# A nanobody against methylmalonyl-CoA mutase

The target, methylmalonyl-CoA mutase protein from Nitrososphaerota: MKQKAQTRNIKILVAKLGLDGHDRGALVLCRAFRDAGMEVIYSGLFATPERVAQIAEDEDVDAIAMSLLNGAHGTLFPRVVKALKKKKINDVLVVGGGVIPEIDHKDLIKAGVDHVFGPGTPLPTIIDHINTGVAKLRKI

The starting nanobody, numbered sequentially along its chain: QVQLQESGGGLVQAGGSLRLSCVASGRTSDLIAMVWFRQAPGKERKFVAAITPDGTEYAESVKGRFTISRDNAKNTVHLQMNSLKPEDTAVYYCHSVTRRGGEEYWGKGTQVTVSS

Backbone model:
Amino acid sequence: MKQKAQTRNIKILVAKLGLDGHDRGALVLCRAFRDAGMEVIYSGLFATPERVAQIAEDEDVDAIAMSLLNGAHGTLFPRVVKALKKKKINDVLVVGGGVIPEIDHKDLIKAGVDHVFGPGTPLPTIIDHINTGVAKLRKI
Amino acid sequence: QVQLQESGGGLVQAGGSLRLSCVASGRTSDLIAMVWFRQAPGKERKFVAAITPDGTEYAESVKGRFTISRDNAKNTVHLQMNSLKPEDTAVYYCHSVTRRGGEEYWGKGTQVTVSS
């Protein structure tokens, strides 16, 4: 029975931010991540960035996947990063997705989001990016 | 392993009030929030109101008329519906999701009919 450090189950927080009452997409992510062998924590609807950071701290997550449908990503995603920094959490992969125009991706990366997925990104691609990103952080 | 059961629906005249209840049973300690949705005949399920750790949220169409509240001692959430309109006619569903796993649960629904 052999395990490498990179095969440890990833604990991921799926965060549904903002005043958007549509949770179907976030719940699809939860199911896909569970099916991929990750331990999933869900924020619930209408989570604030500060609540997301608090959950990430309380649960000691490896990654946060932020989901948003209604265009507030330019404000809310950077606030999650800021809240994590305020808590001195620097070992958590932070990724975002939803209906996010590609022109906004660079600004989110500059704000400290590790990766942004465009609409229609296949679930296996998202999972692969998360596995790779968490493995990188664990080596540091 | 969570069960949600709605009650309190019925027939009411426009301008009237109803109070819906949703009782949660089973492994309820892991539920994050309680959410009401409604579905009118031939339409999609639509968000109505939520009570979350961060507060309450309402759909614009019900603000000022509906109030969501929680009775933690009984694992019950209530939706007080005042100033009811024919447009509020729908099956009302209670919905919740677990913190761990993001597993969703739905009740069977309770019919609300508002006559003019």

All structures here, and all verdicts on whether binding rises, falls or holds, are computed rather than measured.

## The binder loops around target Tyr42 and Arg51

Design 1 is Asp54Leu/Arg99Lys. In the starting nanobody, our first parent, Asp54 of CDR2 forms a salt bridge with target Arg51, while Arg99 of CDR3 rests on target Ile41 and pairs backbones with Tyr42. Set against the parent, the variant is predicted to be a far weaker binder. It has no reliable placement on the target, so the contacts cannot tell us which replacement is responsible.

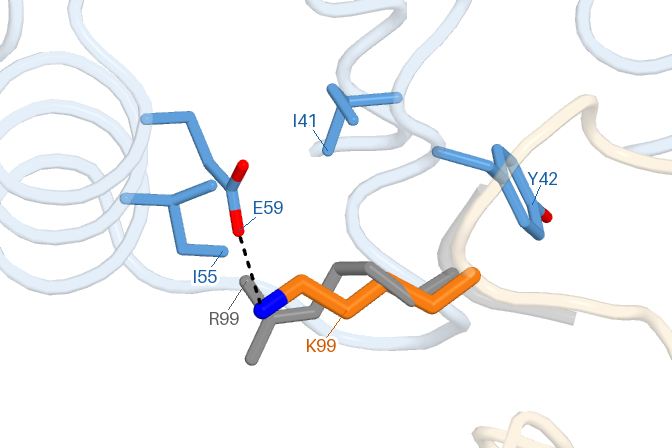
Arg99Lys, with the old side chain in gray, the new one in orange, and target Ile41, Tyr42, Ile55 and Glu59 in blue. Throughout, dashed lines are the polar contacts of just the one model drawn; some don't hold up in repeat predictions, and the text doesn't count them.

Design 2 is Ile32Val/Gly101Met. Ile32 of CDR1 lies against target Tyr42 and Gly44, and the backbone of Gly101 in CDR3 hydrogen-bonds to target Arg34 and Val40. Binding is expected to fall. Yet the old contacts survive, Val32 also touches target Ser43, and Met101 adds packing against target Arg34 and Val40. The contacts do not explain the loss, although the loop may need glycine's flexibility.

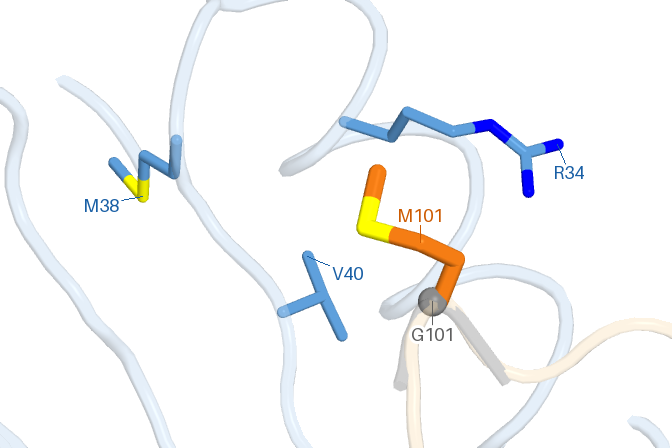
Gly101Met beside target Arg34, Met38 and Val40.

Design 3, Ile32Arg/Gly101Val, changes the same residues, which face target Tyr42 and Gly44, and Arg34 and Val40, respectively. The interface is predicted to bind far worse. No dependable complex emerges. A long, charged arginine may fit poorly at 32, or a branched valine may strain the backbone at 101.

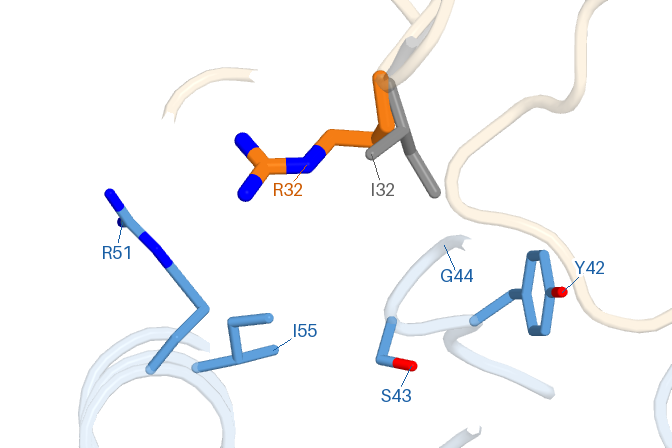
Ile32Arg, laid onto the parent's pose, near target Tyr42, Gly44 and Arg51.

## CDR3 beside target Arg34

Design 4 is Glu103Tyr, at a CDR3 position that only grazes target Arg34. Put simply, the replacement is predicted to make the binder stick more tightly, and this design becomes the parent. Tyr103 now lies against that arginine, probably because an aromatic ring offers a broad surface for its flat, charged end.

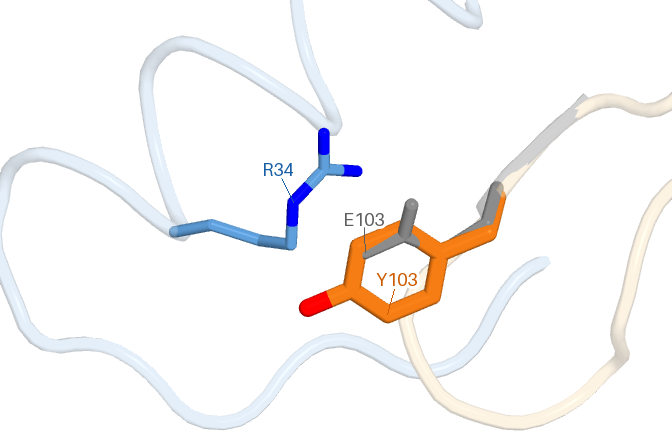
Glu103Tyr beside target Arg34.

Design 5 is Thr98Asn/Gly102Leu. Binder Thr98 brushes target Tyr42, and binder Gly102 lightly touches target Leu27, Cys30, Arg34 and Tyr42. Compared with the parent, this is a much weaker binder in the prediction. Asn98 changes little, while Leu102 presses on target Arg31 and Arg34. CDR2 gains contacts, but binder His95 and Arg99 lose hydrogen bonds to target Asp23 and Tyr42, respectively. Making room for leucine may disturb the rest of CDR3, though its effect is not isolated.

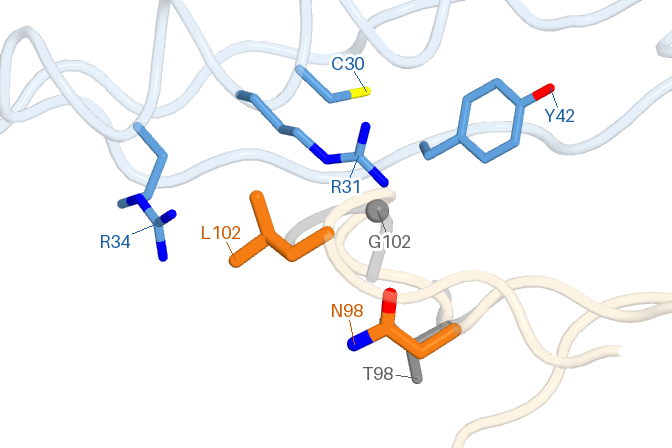
Thr98Asn/Gly102Leu with target Cys30, Arg31, Arg34 and Tyr42.

## Around the target's Leu45 loop

Design 6 is Asp54Tyr, replacing the salt-bridge partner of target Arg51. The model expects binding to fall. Tyr54 hydrogen-bonds to the backbone of target Ser43 and spreads over Leu45, Phe46, Ala47 and Arg51, while binder Arg99 loses touch with target Ile55. A bulky residue here may gain local contacts at the expense of the fit nearby.

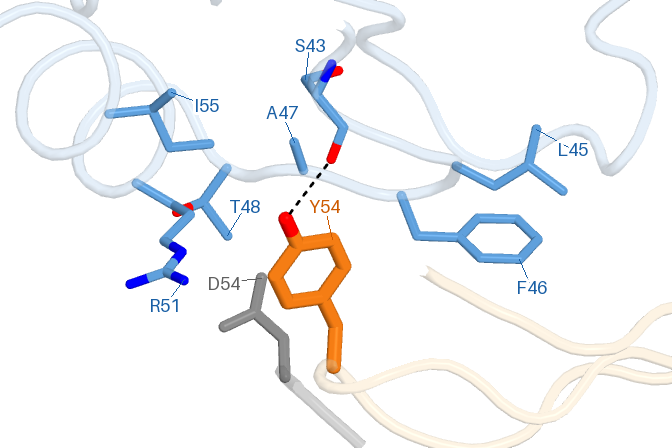
Asp54Tyr among target Ser43, Leu45, Phe46, Ala47 and Arg51.

Design 7 is Ile32Val/Ala33Glu, both in CDR1. In the parent, Ile32 contacts target Tyr42, Ser43 and Gly44, whereas binder Ala33 has no lasting partner. The modelled interface binds better, and both replacements are carried forward. Val32 still meets target Tyr42 and Gly44. Binder Glu33 lies along target Tyr42 and Leu45, hydrogen-bonding to the former and to the backbone of the latter. Among other rearrangements, binder Thr52 reaches target Leu45 and Phe46, and the backbone of binder Gly102 bonds to target Arg34. Glutamate's reach is a plausible reason for the gain, but the result belongs to the pair.

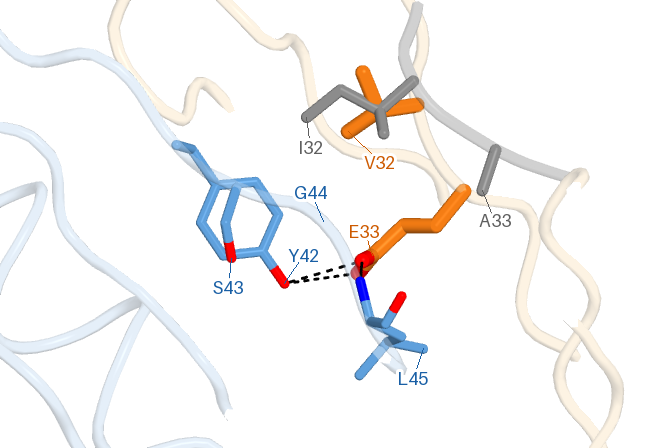
Ile32Val/Ala33Glu against target Tyr42, Ser43, Gly44 and Leu45.

## CDR3 along the target helix

Design 8 is Val97Trp/Tyr103Asp. Binder Val97 sits against target Leu27 and Tyr42, and binder Tyr103 against target Arg34. In short, the pair is predicted to loosen the binder's grip greatly. Asp103 forms a salt bridge with that arginine, but Trp97 trades target Leu27 for Leu45, and binder Val32 and Glu33 come away from target Tyr42. The large indole may crowd CDR1 off that tyrosine, and losing the ring at 103 may add to the cost.

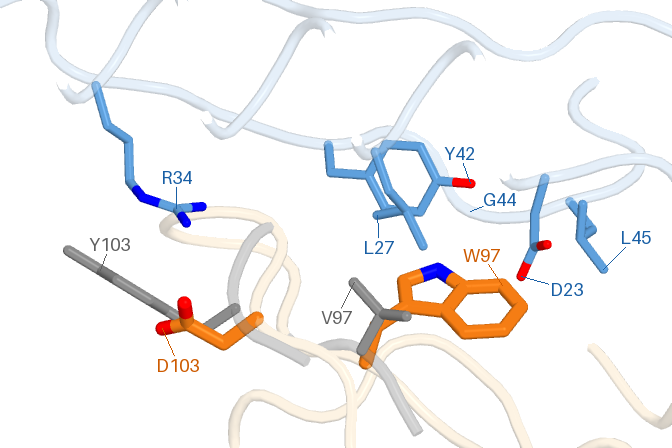
Val97Trp/Tyr103Asp with target Leu27, Arg34, Tyr42 and Leu45.

Design 9 is Gly102Arg, at the glycine whose backbone bonds to target Arg34. Next to the parent, the variant is computed to be a far weaker binder. Arg102 finds no stable partner, the binder shifts, and its Val32 and Glu33 again leave target Tyr42. Together with the leucine in design 5, this suggests that position 102 cannot accommodate a large side chain.

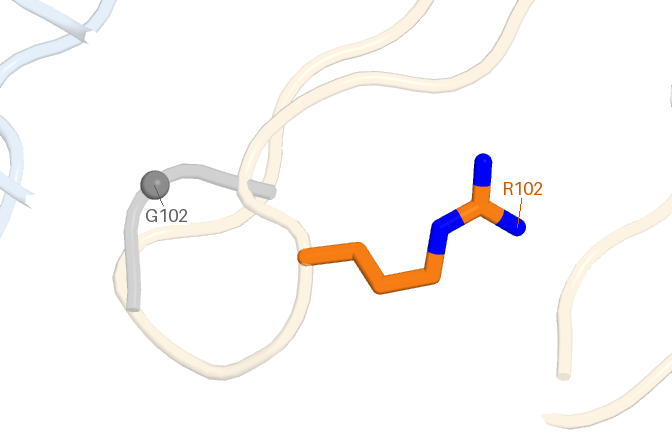
Gly102Arg, with the parent laid onto the new pose.

## Facing target Arg51, Ile55 and Glu59

Design 10 is Asp54Thr/Arg99Tyr. Binder Asp54 pairs with target Arg51. Binder Arg99 contacts target Ile41, Tyr42 and Ile55, but also holds its positive charge near that same Arg51. Binding is expected to rise, and this design becomes the parent. Thr54 gives up the salt bridge and merely skims target Leu45 and Phe46. Tyr99 keeps the packing and the backbone pairing, and adds contact and a hydrogen bond with target Glu59. A neutral ring probably suits the isoleucines while removing the repulsion.

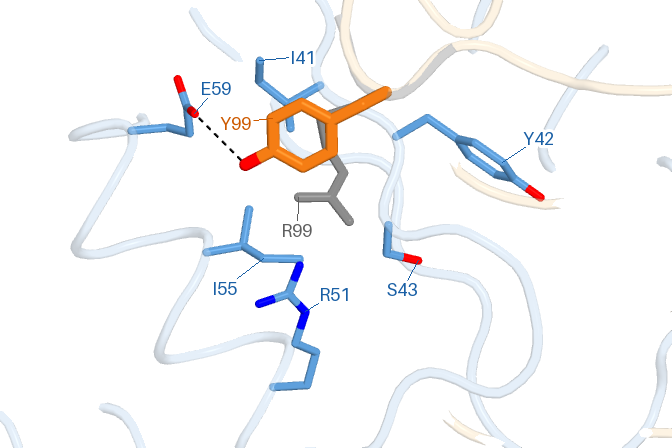
Arg99Tyr with target Ile41, Tyr42, Arg51, Ile55 and Glu59.

Design 11 is Glu33Ser/Thr54Asp. Binder Glu33 bonds to target Tyr42 and Leu45, while binder Thr54 hardly engages the target. The predicted interface binds worse. Asp54 recovers the salt bridge with target Arg51 and hydrogen-bonds to Thr48, but binder Ser33 makes no persistent contact. Serine is probably too short, and the restored salt bridge does not appear to compensate.

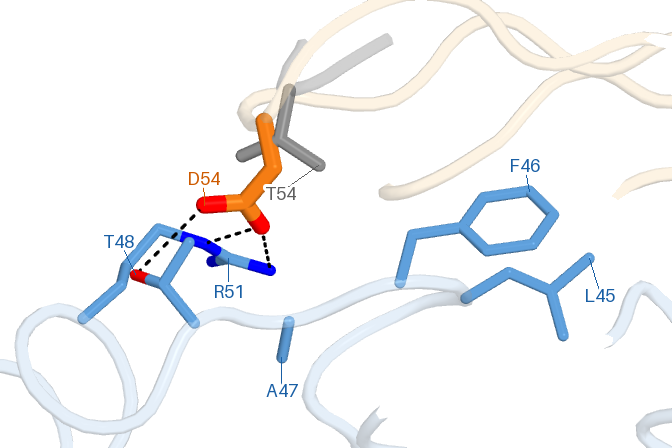
Thr54Asp beside target Phe46, Ala47, Thr48 and Arg51.

Design 12 is Tyr99Arg, replacing the ring that lies on target Ile41, Ile55 and Glu59. Put simply, the binder is predicted to stick far less tightly. Arg99 retains the backbone pairing with target Tyr42, but loses target Ile55 and Glu59 and again approaches Arg51. This single replacement isolates the value of tyrosine, which likely combines better packing, a hydrogen bond and freedom from charge repulsion.

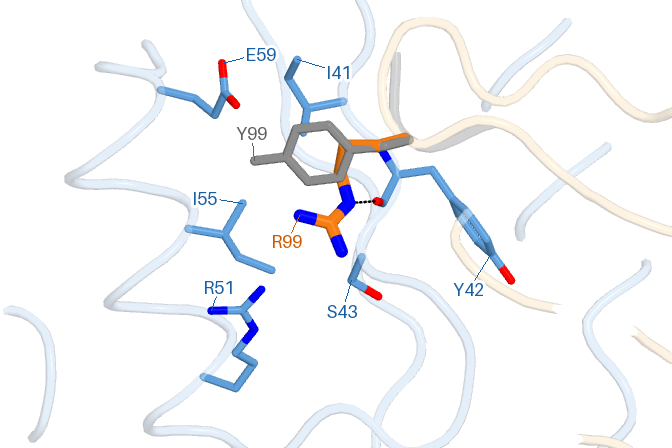
Tyr99Arg with target Ile41, Tyr42, Arg51, Ile55 and Glu59.

Design 13 is Ala50His/Arg100Glu. Ala50 of CDR2 only brushes target Leu45 and Phe46, and Arg100 of CDR3 forms a salt bridge with target Glu59, near Lys11. The model expects binding to fall steeply. His50 presses on target Leu45 and Phe46, Glu100 brings a negative charge close to target Glu59, and binder Glu33 loses target Tyr42. Repulsion at 100 and crowding at 50 are both plausible causes.

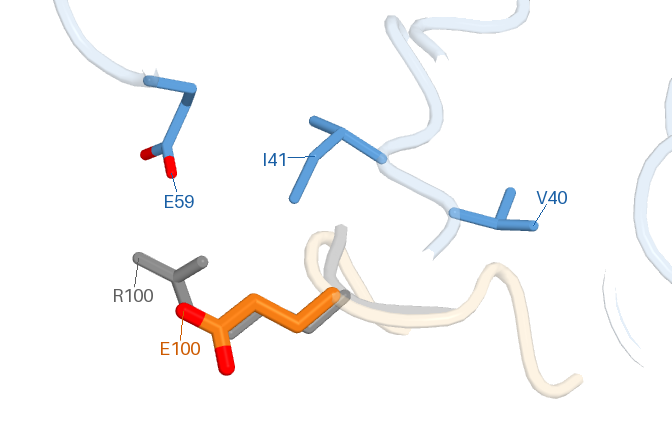
Arg100Glu near target Val40, Ile41 and Glu59.

## Over target Leu45 and Phe46

Design 14 is Glu57Tyr/Tyr103Glu. Glu57 of CDR2 rests on target Phe46 and bonds to the backbone of Gly21, while binder Tyr103 lies against target Arg34. The variant is predicted to be a roughly equivalent binder, so the parent stays. Tyr57 keeps the packing without the hydrogen bond, and Glu103 now lies against the arginine that it only grazed before design 4. Either both replacements are tolerated in this setting or their effects cancel.

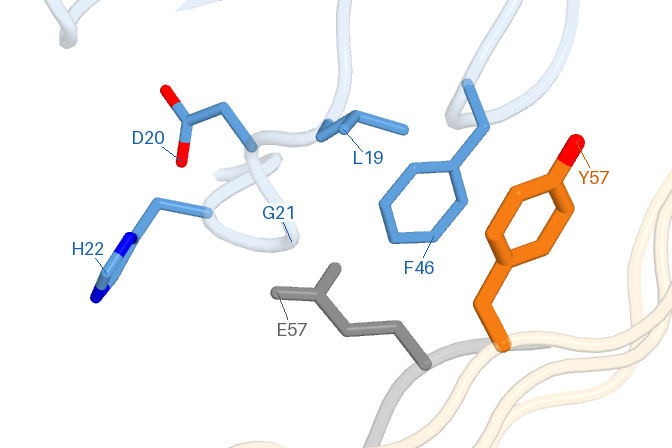
Glu57Tyr beside target Gly21, His22 and Phe46.

Design 15 is Val35Ala/Ala50Leu. Both binder residues make glancing contact with target Leu45, and Ala50 also with target Phe46. The computed interface binds much worse. Ala35 loses its contact, and Leu50 settles on target Leu45 and Phe46 while binder Thr52 loses its hold on that Leu45. Like histidine, leucine may be too large for position 50, although neither is tested alone.

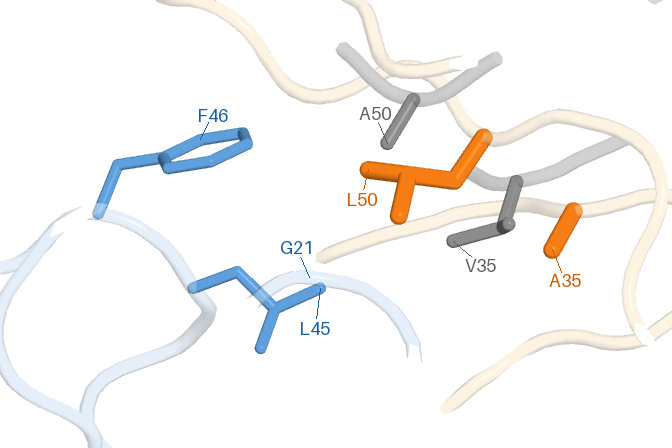
Val35Ala/Ala50Leu with target Gly21, Leu45 and Phe46.

## The whole interface

The best overall is design 10, which carries Ile32Val/Ala33Glu/Asp54Thr/Arg99Tyr/Glu103Tyr. It is predicted to bind far better than the starting nanobody, with a confidently modelled interface.

Its sequence: QVQLQESGGGLVQAGGSLRLSCVASGRTSDLVEMVWFRQAPGKERKFVAAITPTGTEYAESVKGRFTISRDNAKNTVHLQMNSLKPEDTAVYYCHSVTYRGGYEYWGKGTQVTVSS

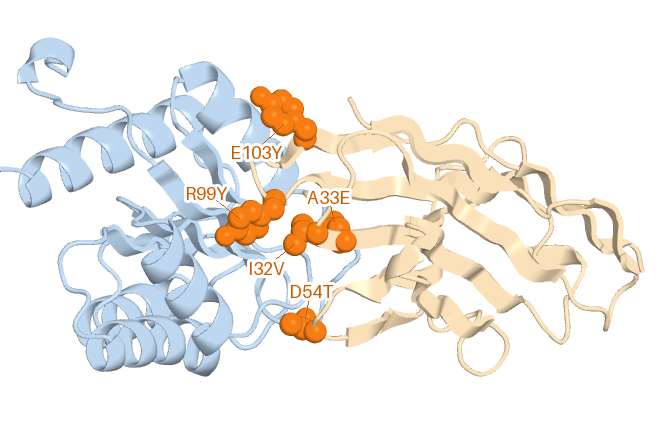
The final complex, with the target in pale blue, the binder in pale orange, and side chains that differ from the start as orange spheres.

The predictions favor a binder whose CDR3 pairs its backbone with target Val40 and Tyr42 through positions 101 and 99. The clearest side-chain preference is tyrosine at binder 99, covering target Ile41 and Ile55 and bonding to Glu59. Tyrosine at binder 103 also helps against target Arg34, though glutamate serves about as well when binder Tyr57 accompanies it.

Evidence from paired replacements is less direct. It favors glutamate at binder 33 to reach target Tyr42 and Leu45, modest hydrophobic residues at binder 32 and 97 around that tyrosine, and a positive charge at binder 100 facing target Glu59. The salt bridge from binder 54 appears dispensable.

The predictions disfavor bulk at binder 50 and 54, larger residues in place of the glycines at 101 and 102, a positive charge at 99 and a negative one at 100. Against this target, extra local contacts often come with weaker predicted binding, especially when hydrogen bonds to target Tyr42 are lost.